# Side-chain replacements in a nanobody against a Sphingobacterium ASCH domain protein

The target is an ASCH domain-containing protein from Sphingobacterium.

Target sequence: MEHINFSKNWNNKLDCEAFTTLRMPNERYKTGQVFEITLNEESKGCATLVAIKYINLEDITEYIARLDTGCSAEDCKNLIRDIYPKADFTQQRLAYLLFVKSKDN

Starting nanobody (numbered sequentially along the chain): QWQLVESGGGLVQAGGSLRLSCTASGFSIIGAILGWYRQTAGNEREWVAFIWEDGEANYADSVKGRFTISRDNAKNTVYLQMNSLKPEDTAVYYCAALTAPRRTLSWGQGTPVTVSS

In silico complex, binder last:
Amino acid sequence: MEHINFSKNWNNKLDCEAFTTLRMPNERYKTGQVFEITLNEESKGCATLVAIKYINLEDITEYIARLDTGCSAEDCKNLIRDIYPKADFTQQRLAYLLFVKSKDN
Amino acid sequence: QWQLVESGGGLVQAGGSLRLSCTASGFSIIGAILGWYRQTAGNEREWVAFIWEDGEANYADSVKGRFTISRDNAKNTVYLQMNSLKPEDTAVYYCAALTAPRRTLSWGQGTPVTVSS
């Protein structure tokens, strides 16, 4: 099973039924795929990747930033620059992913 | 109070079309991520389509090419145009919204769709 790890539970979003994340693009991100969600390698359950789009760092809006991290757009962009300090975001787009947690059948 | 209300369901022949609507009240869909799910008896809800705040859409494989999700922010409404309907599309359809102030998906009451063969 594919997994996606978080180093911090920004705005407690991993405790919610749905959440977003901004990541470097990766071919393993496909809609319909189930991922194990981990926080510091501890399981937070499974979620389905239901939507993907690709955005430039500079196009992160207040809506995106508040939903994703609880931060302003400026602080969210700076957080991403700190996570990927060698990336050139004039040439590199981000994958904006939407996950929805599975409920038991 | 915040509500989502689905409408437009009904009985339709296979090969037919329906347009579902979902209108929000108590909050604006501007900036929201919106979606449609469906559920058959005894099964969990399955996602059908999502539309981003800017109108970009994603679809489940089972509906690609047949269904179109759209939004009208001025009417506070999200739509699902369902074409080339099949009996396996029979379900209760639910809309959902994810907003920054409210990070939990909000669900409407559902609108039943029956596709006869």
């Amino acid at each position: 099973m594919e997994h996606i790890n978080f180093s911090k539970n920004w705005n407690n979003k991993l405790d919610c039924e749905a959440f977003t994340t901004l990541r470097m693009p990766n071919e393993r991100y496909k809609t319909g795929q189930v991922f194990e969600i981990t926080l510091n390698e501890e399981s937070k359950g499974c979620a389905t990747l239901v939507a993907i789009k690709y955005i430039n760092l500079e196009d992160i809006t207040e809506y995106i930033a508040r939903l994703d991290t609880g931060c302003s757009a400026e602080d969210c962009k700076n957080l991403i620059r700190d996570i990927y300090p060698k990336a050139d975001f004039t040439q590199q787009r981000l994958a904006y992913l939407l996950f929805v947690k599975s409920k038991d059948n | 109070q915040w509500q989502l209300v689905e409408s437009g369901g009904g009985l339709v022949q296979a090969g037919g079309s329906l347009r579902l609507s979902c209108t929000a009240s108590g909050f604006s869909i501007i900036g929201a991520i919106l979606g449609w799910y469906r559920q058959t008896a005894g099964n969990e809800r399955e996602w059908v389509a999502f539309i981003w705040e800017d109108g970009e859409a994603n679809y489940a494989d089972s509906v690609k090419g047949r269904f179109t999700i759209s939004r009208d922010n001025a009417k506070n409404t999200v739509y699902l145009q369902m074409n080339s309907l099949k009996p396996e599309d029979t379900a209760v359809y639910y809309c959902a919204a994810l907003t920054a102030p409210r990070r939990t998906l909000s669900w409407g009451q559902g609108t039943p769709v029956t596709v006869s063969s």

Every structure and binding outcome here comes from a prediction, and none is measured.

## 1. W52→R/R103→K

How does the nanobody fare with arginine at CDR2 position 52 and lysine at CDR3 position 103?

Result: The variant is predicted to bind far worse than the starting design, which is retained. Binder W52 lies against target A51, I52, K53, Y96 and L98, while binder R103 touches target N11. The variant cannot be placed reliably, so its contacts are unknown. A positive charge may suit this largely nonpolar patch poorly, especially beside target K53.

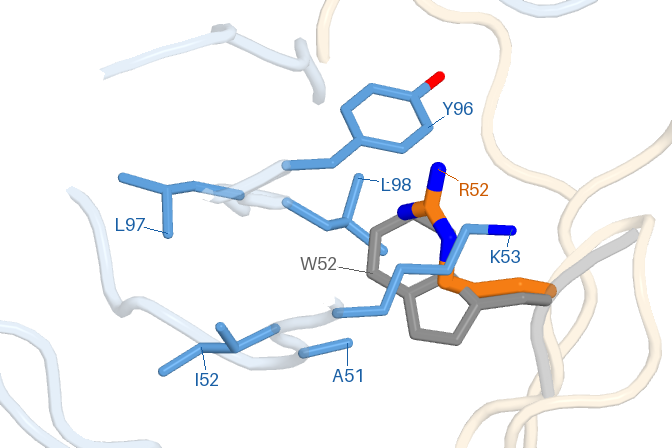
W52→R overlaid on the earlier pose near target A51, K53 and Y96, with the old side chain gray, the new one orange and target residues blue. The close-ups each come from a single predicted structure, whose polar contacts are dashed; a bond that most other predictions lack is treated as absent in the text.

## 2. W52→E

What happens with glutamate at binder position 52?

Result: Predicted affinity decreases sharply, and the starting design stays. Binder E52 forms a salt bridge with target K53 but gives up the tryptophan's broad packing. The pose shifts, binder I33 and F50 leave target L98, and binder E53 loses its own bridge to target K53. A charge pair apparently cannot replace the ring's surface.

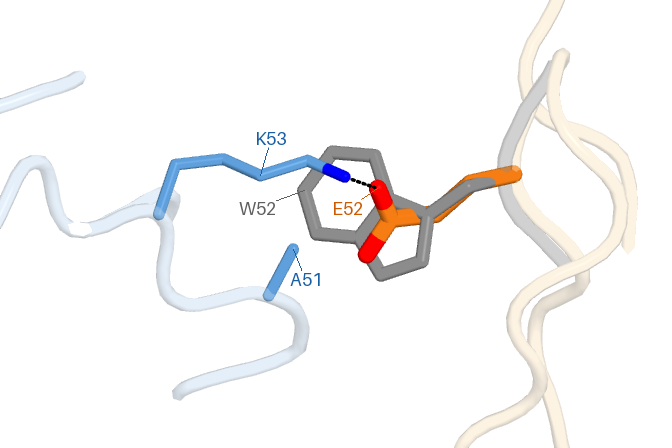
W52→E near target A51 and K53, with the old binder overlaid on the new pose.

## 3. W52→R

What does arginine at binder position 52 do alone?

Result: It scores far below the starting design and is dropped. Again no reliable pose emerges. This replacement is therefore enough to cause a large loss without R103→K, plausibly because it removes the ring from target A51 and Y96 and brings a like charge toward target K53.

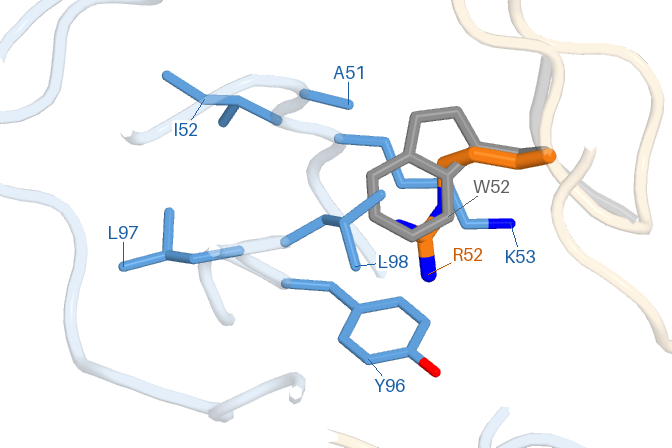
W52→R overlaid on the earlier pose, beside target A51, I52, K53, Y96 and L98.

## 4. E53→I/R103→K

What follows from pairing isoleucine at binder position 53 with lysine at 103?

Result: The pair is predicted to bind better and becomes the best design so far. Binder position 53 trades its salt bridge with target K53 for contact with target Y63, while binder E56 gains a bridge to that lysine. Binder K103 keeps target N11 and adds C16, and binder R45 pairs with target E17. Neither replacement can be credited separately.

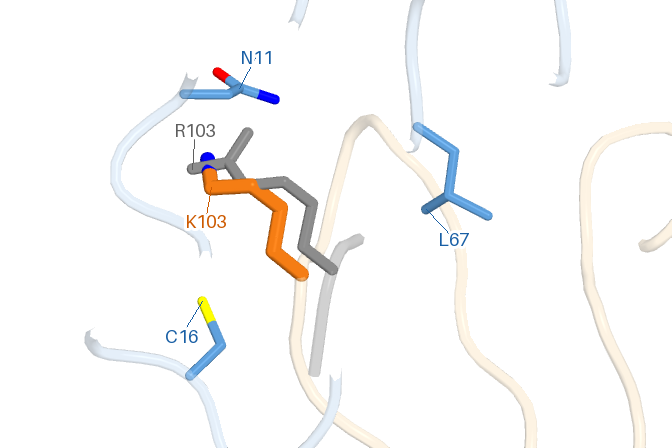
R103→K beside target N11, C16 and L67.

## 5. W52→D/E56→Q

How do aspartate at 52 and glutamine at 56 suit the binder's CDR2?

Result: The calculation strongly disfavors them, and neither is kept. Binder D52 pairs with target K53 but loses the ring's packing. Binder Q56 only grazes target I52 and K53, without the salt bridge of E56. As in variant 2, an acid seems a poor substitute for the ring.

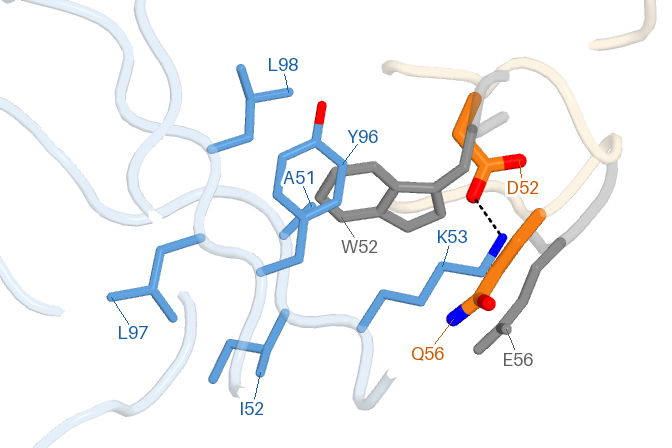
W52→D/E56→Q near target I52, K53 and Y96.

## 6. L98→Y

What does tyrosine do in place of the binder's CDR3 L98?

Result: It scores below the best design so far, so leucine stays. The tyrosine keeps contact with target A18 and L67 and also reaches target T20 and L98. However, binder R45 loses its bridge to target E17, and binder F50 leaves target A51. Accommodating the larger ring may cost more than its added contacts return.

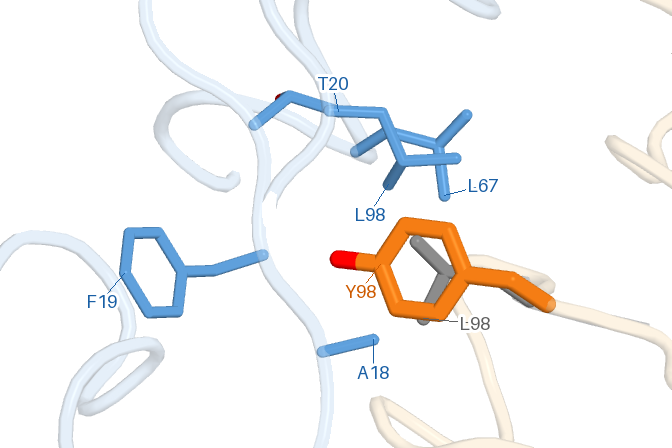
Binder L98→Y among target A18, T20, L67 and L98.

## 7. W52→F/P101→E

What is the effect of phenylalanine at binder position 52 with glutamate at 101?

Result: Predicted affinity increases, and both replacements are carried forward. Binder F52 still covers target A51, I52, K53 and Y96, though not L98, so a smaller ring appears sufficient. In CDR3, P101 has no steady target contact, whereas E101 brushes target R66, a complementary charge. Binder T104 gains a hydrogen bond to target E17. Either replacement could account for the gain.

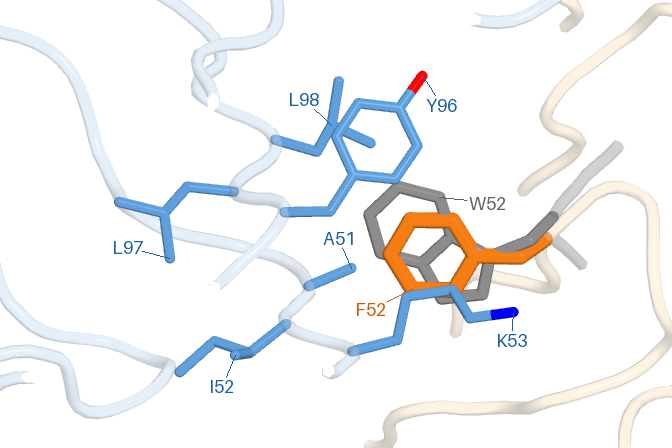
W52→F against target A51, I52, K53 and Y96.

## 8. F50→S/A100→D

How does the binder respond to serine at CDR2 position 50 and aspartate at CDR3 position 100?

Result: Predicted affinity is about unchanged, and the variant is not adopted. Binder S50 exchanges packing against target V50 and L98 for a hydrogen bond to the V50 backbone. Binder D100 stays against target R66 and L67, adds Y63 and forms a salt bridge with R66. These gains may offset the lost ring, or both replacements may be nearly neutral.

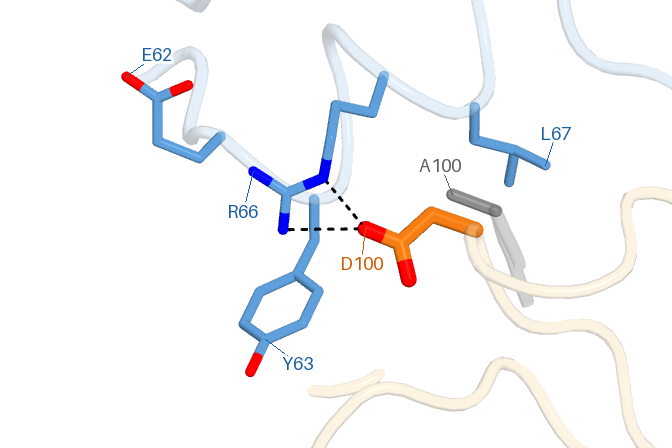
A100→D beside target Y63, R66 and L67.

## 9. F52→M/D54→G

What comes of methionine at 52 and glycine at 54 in the binder's CDR2?

Result: The variant is predicted to bind worse and is set aside. Binder M52 gains target L98 but loses target I52. Binder G54 offers target K53 a backbone hydrogen bond in place of a salt bridge. The lost ring, the lost charge or the added flexibility could each contribute.

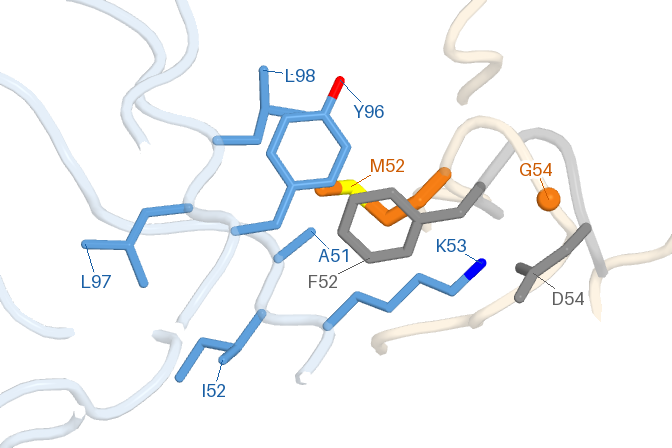
F52→M/D54→G near target A51, K53, Y96 and L98.

## 10. F50→V/F52→I

What if both of these binder phenylalanines become branched aliphatic residues?

Result: This variant scores far below the best design so far, and both rings stay. The new valine touches target V50 but no longer target L98. The new isoleucine meets target A51, K53, Y96 and L98 but misses target I52. Much of the contact survives, which suggests that shape matters here as well as hydrophobicity.

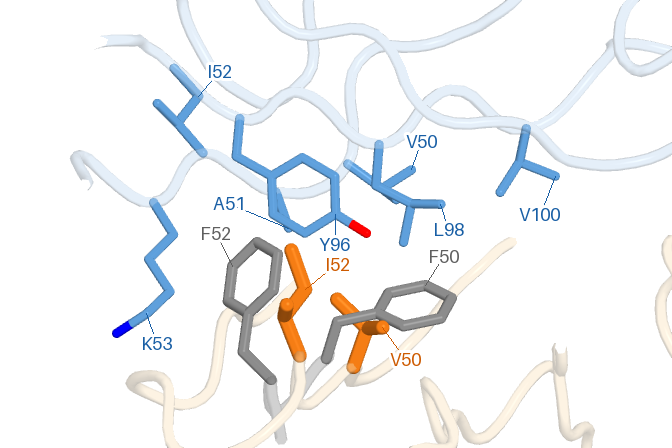
F50→V/F52→I facing target V50, A51, K53, Y96 and L98.

## 11. I53→E

What happens when binder position 53 returns to glutamate?

Result: The calculation favors the reversal, making it the best design so far. Binder I53 by now only skims target Y63, whereas E53 forms a salt bridge with target K53 and rests against I64. Charge pairing is a likely reason. This hints that R103→K drives the gain in variant 4, although the surrounding sequence differs.

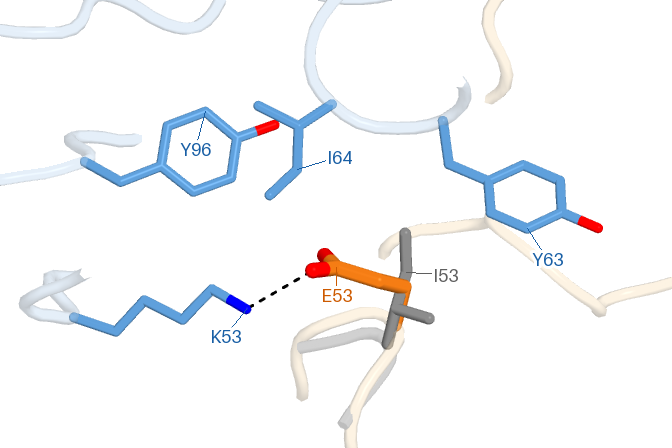
I53→E near target K53, Y63 and I64.

## 12. F52→Q/A100→E

How does glutamine at binder position 52 fare alongside glutamate at 100?

Result: Predicted affinity decreases steeply, and both are discarded. Beforehand, binder F52 covers the patch around target Y96, and binder A100 touches target R66 and L67. With no dependable pose for the variant, contacts cannot explain the loss, though it resembles other removals of the ring at 52.

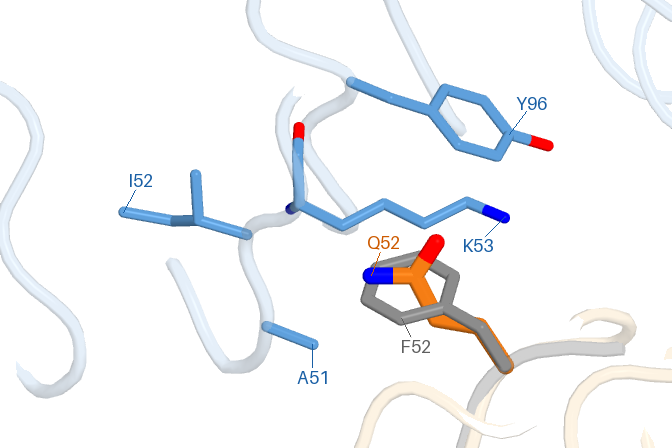
F52→Q overlaid on the earlier pose beside target A51, I52, K53 and Y96.

## 13. G31→V/F50→L

What do valine at CDR1 position 31 and leucine at position 50 do for the binder?

Result: They are disfavored by the calculation and left out. Binder L50 keeps target V50 and L98 and adds A51. Binder V31 settles against target Y63, which glycine hardly reaches, but binder I30 and I33 lose target Y63 and L67, respectively. The salt bridge from binder E53 also disappears. The valine may displace its CDR1 neighbors.

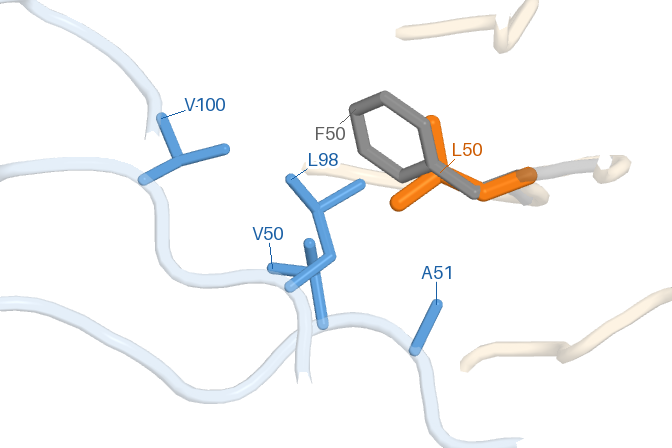
F50→L against target V50, A51 and L98.

## 14. N58→Y/A100→I

How does the interface take larger side chains at binder positions 58 and 100?

Result: The variant is predicted to bind much worse and is not kept. Binder Y58 preserves the asparagine's contacts with target T31, A51 and the I52 backbone. Binder I100 keeps target R66 and L67 and adds packing and a hydrogen bond with Y63. Elsewhere, binder I30, F52 and E53 lose target Y63, I52 and I64, respectively, so the extra bulk may disturb the wider fit.

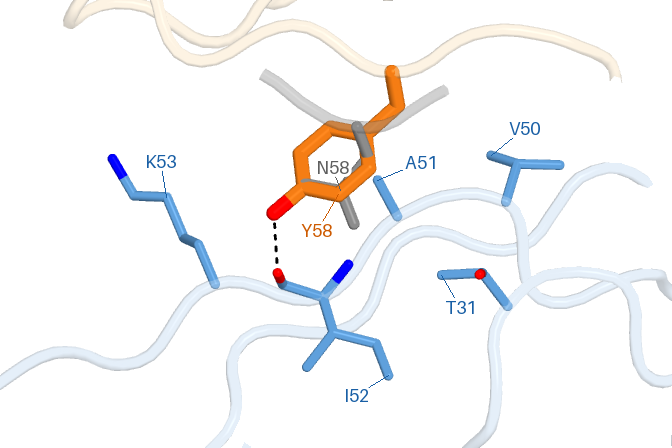
N58→Y beside target T31, A51 and I52.

## 15. F52→W/L105→I

What if tryptophan returns to binder position 52 while CDR3 L105 becomes isoleucine?

Result: The pair scores far below the best design so far and is dropped. Binder W52 regains target L98, while binder I105 keeps target A18 and V100 but loses E17. These modest changes do not readily explain so large a fall. Tryptophan is tolerated in earlier designs, which casts suspicion on I105 without isolating it.

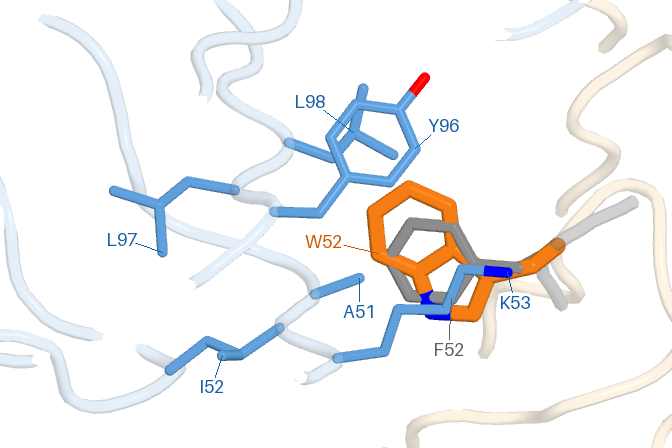
F52→W against target A51, K53, Y96 and L98.

## 16. E56→W

What does tryptophan do at position 56 of the binder's CDR2?

Result: It scores about level with the best design so far, so glutamate remains. Both side chains lie against target K53, and the tryptophan adds a hydrogen bond to the target I52 backbone. Neither the charge nor the extra bulk seems decisive here.

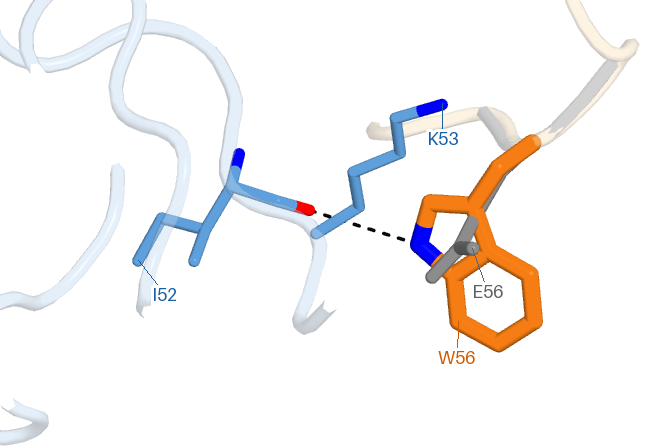
E56→W beside target I52 and K53.

## 17. E53→T/N58→D

How does the binder fare with threonine at 53 and aspartate at 58?

Result: Predicted affinity decreases, and neither replacement is retained. Binder T53 makes no steady contact, giving up target I64 and the salt bridge with target K53. Binder D58 keeps the asparagine's contacts. That points toward position 53, although the new charge at 58 could also carry a cost.

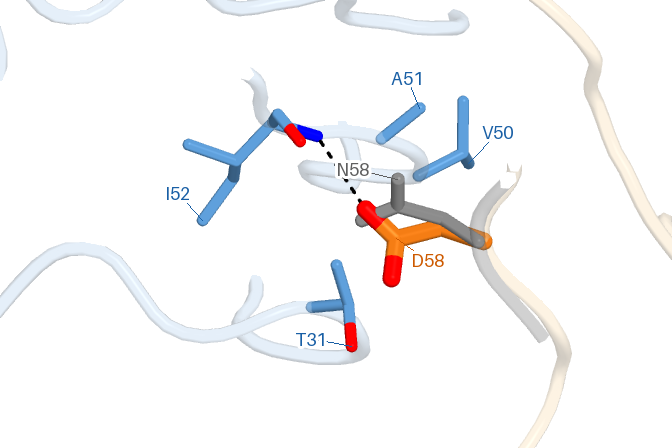
N58→D near target T31, A51 and I52.

## 18. E53→D/N58→R

What about aspartate at binder position 53 with arginine at 58?

Result: This combination is predicted to bind worse and is set aside. Binder D53 keeps the charge but only grazes target T61, Y63 and I64, perhaps being too short to bridge to target K53. Binder R58 retains the hydrogen bond to the target I52 backbone but loses target T31 and A51. Either loss could matter.

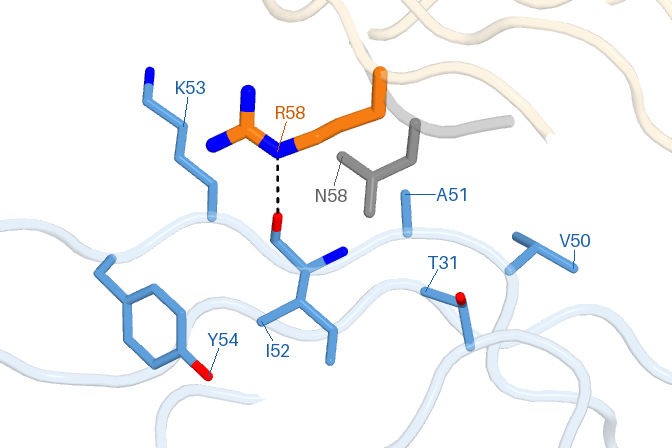
N58→R near target T31, A51, I52 and K53.

## 19. G31→S/F52→H

What is the effect of serine at binder position 31 with histidine at 52?

Result: The calculation heavily disfavors the pair, and neither is adopted. Binder H52 holds target K53 and Y96 but loses A51 and I52, suggesting that a smaller, more polar ring covers the patch poorly. Binder S31 meets target Y63 while binder I30 and I33 lose target Y63 and L67, echoing variant 13.

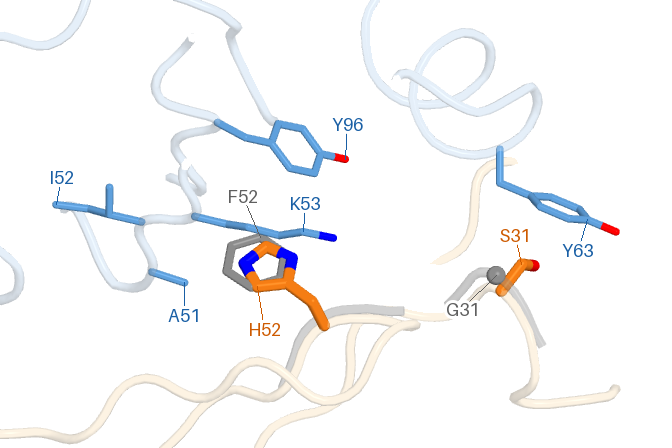
G31→S/F52→H near target A51, K53, Y63 and Y96.

## The overall best design

Variant 11 is the overall best. It carries W52→F/P101→E/R103→K, with position 53 back at its original glutamate. It is predicted to bind far better than the start, and its interface is modelled with confidence.

Final sequence: QWQLVESGGGLVQAGGSLRLSCTASGFSIIGAILGWYRQTAGNEREWVAFIFEDGEANYADSVKGRFTISRDNAKNTVYLQMNSLKPEDTAVYYCAALTAERKTLSWGQGTPVTVSS

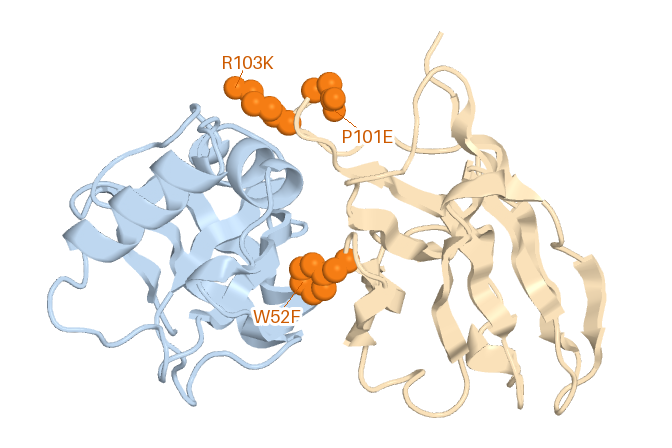
The final complex, with the target pale blue, the binder pale orange and side chains that differ from the start as orange spheres.

## What does this target want from a binder?

Above all, the predictions favor a large, hydrophobic aromatic ring at binder position 52, covering target A51, I52, K53 and Y96. The best design uses phenylalanine. Every variant with a charged, polar or aliphatic residue there scores lower, though only arginine and glutamate are tested alone. Acidic partners for target K53 are better placed next door, at binder E53 and D54.

Around this center, the favored design sets binder W47 and F50 against target V50, and binder N58 against the target I52 backbone. Binder I30, I33, L98 and A100 provide nonpolar contact along the target helix bearing Y63, R66 and L67, while binder L105 covers target A18 and V100. In the final model, binder E101 forms a salt bridge with target R66, and binder K103 hydrogen-bonds to the target N11 backbone, though neither replacement is tested alone.

The calculations disfavor tyrosine at binder position 98 and, on the weaker evidence of paired replacements, a side chain at 31, added bulk at 58 and 100, and isoleucine at 105. They tolerate E56→W and F50→S/A100→D without gain. Overall, they favor keeping the ring at 52 and its neighboring acids over adding contacts that displace existing ones.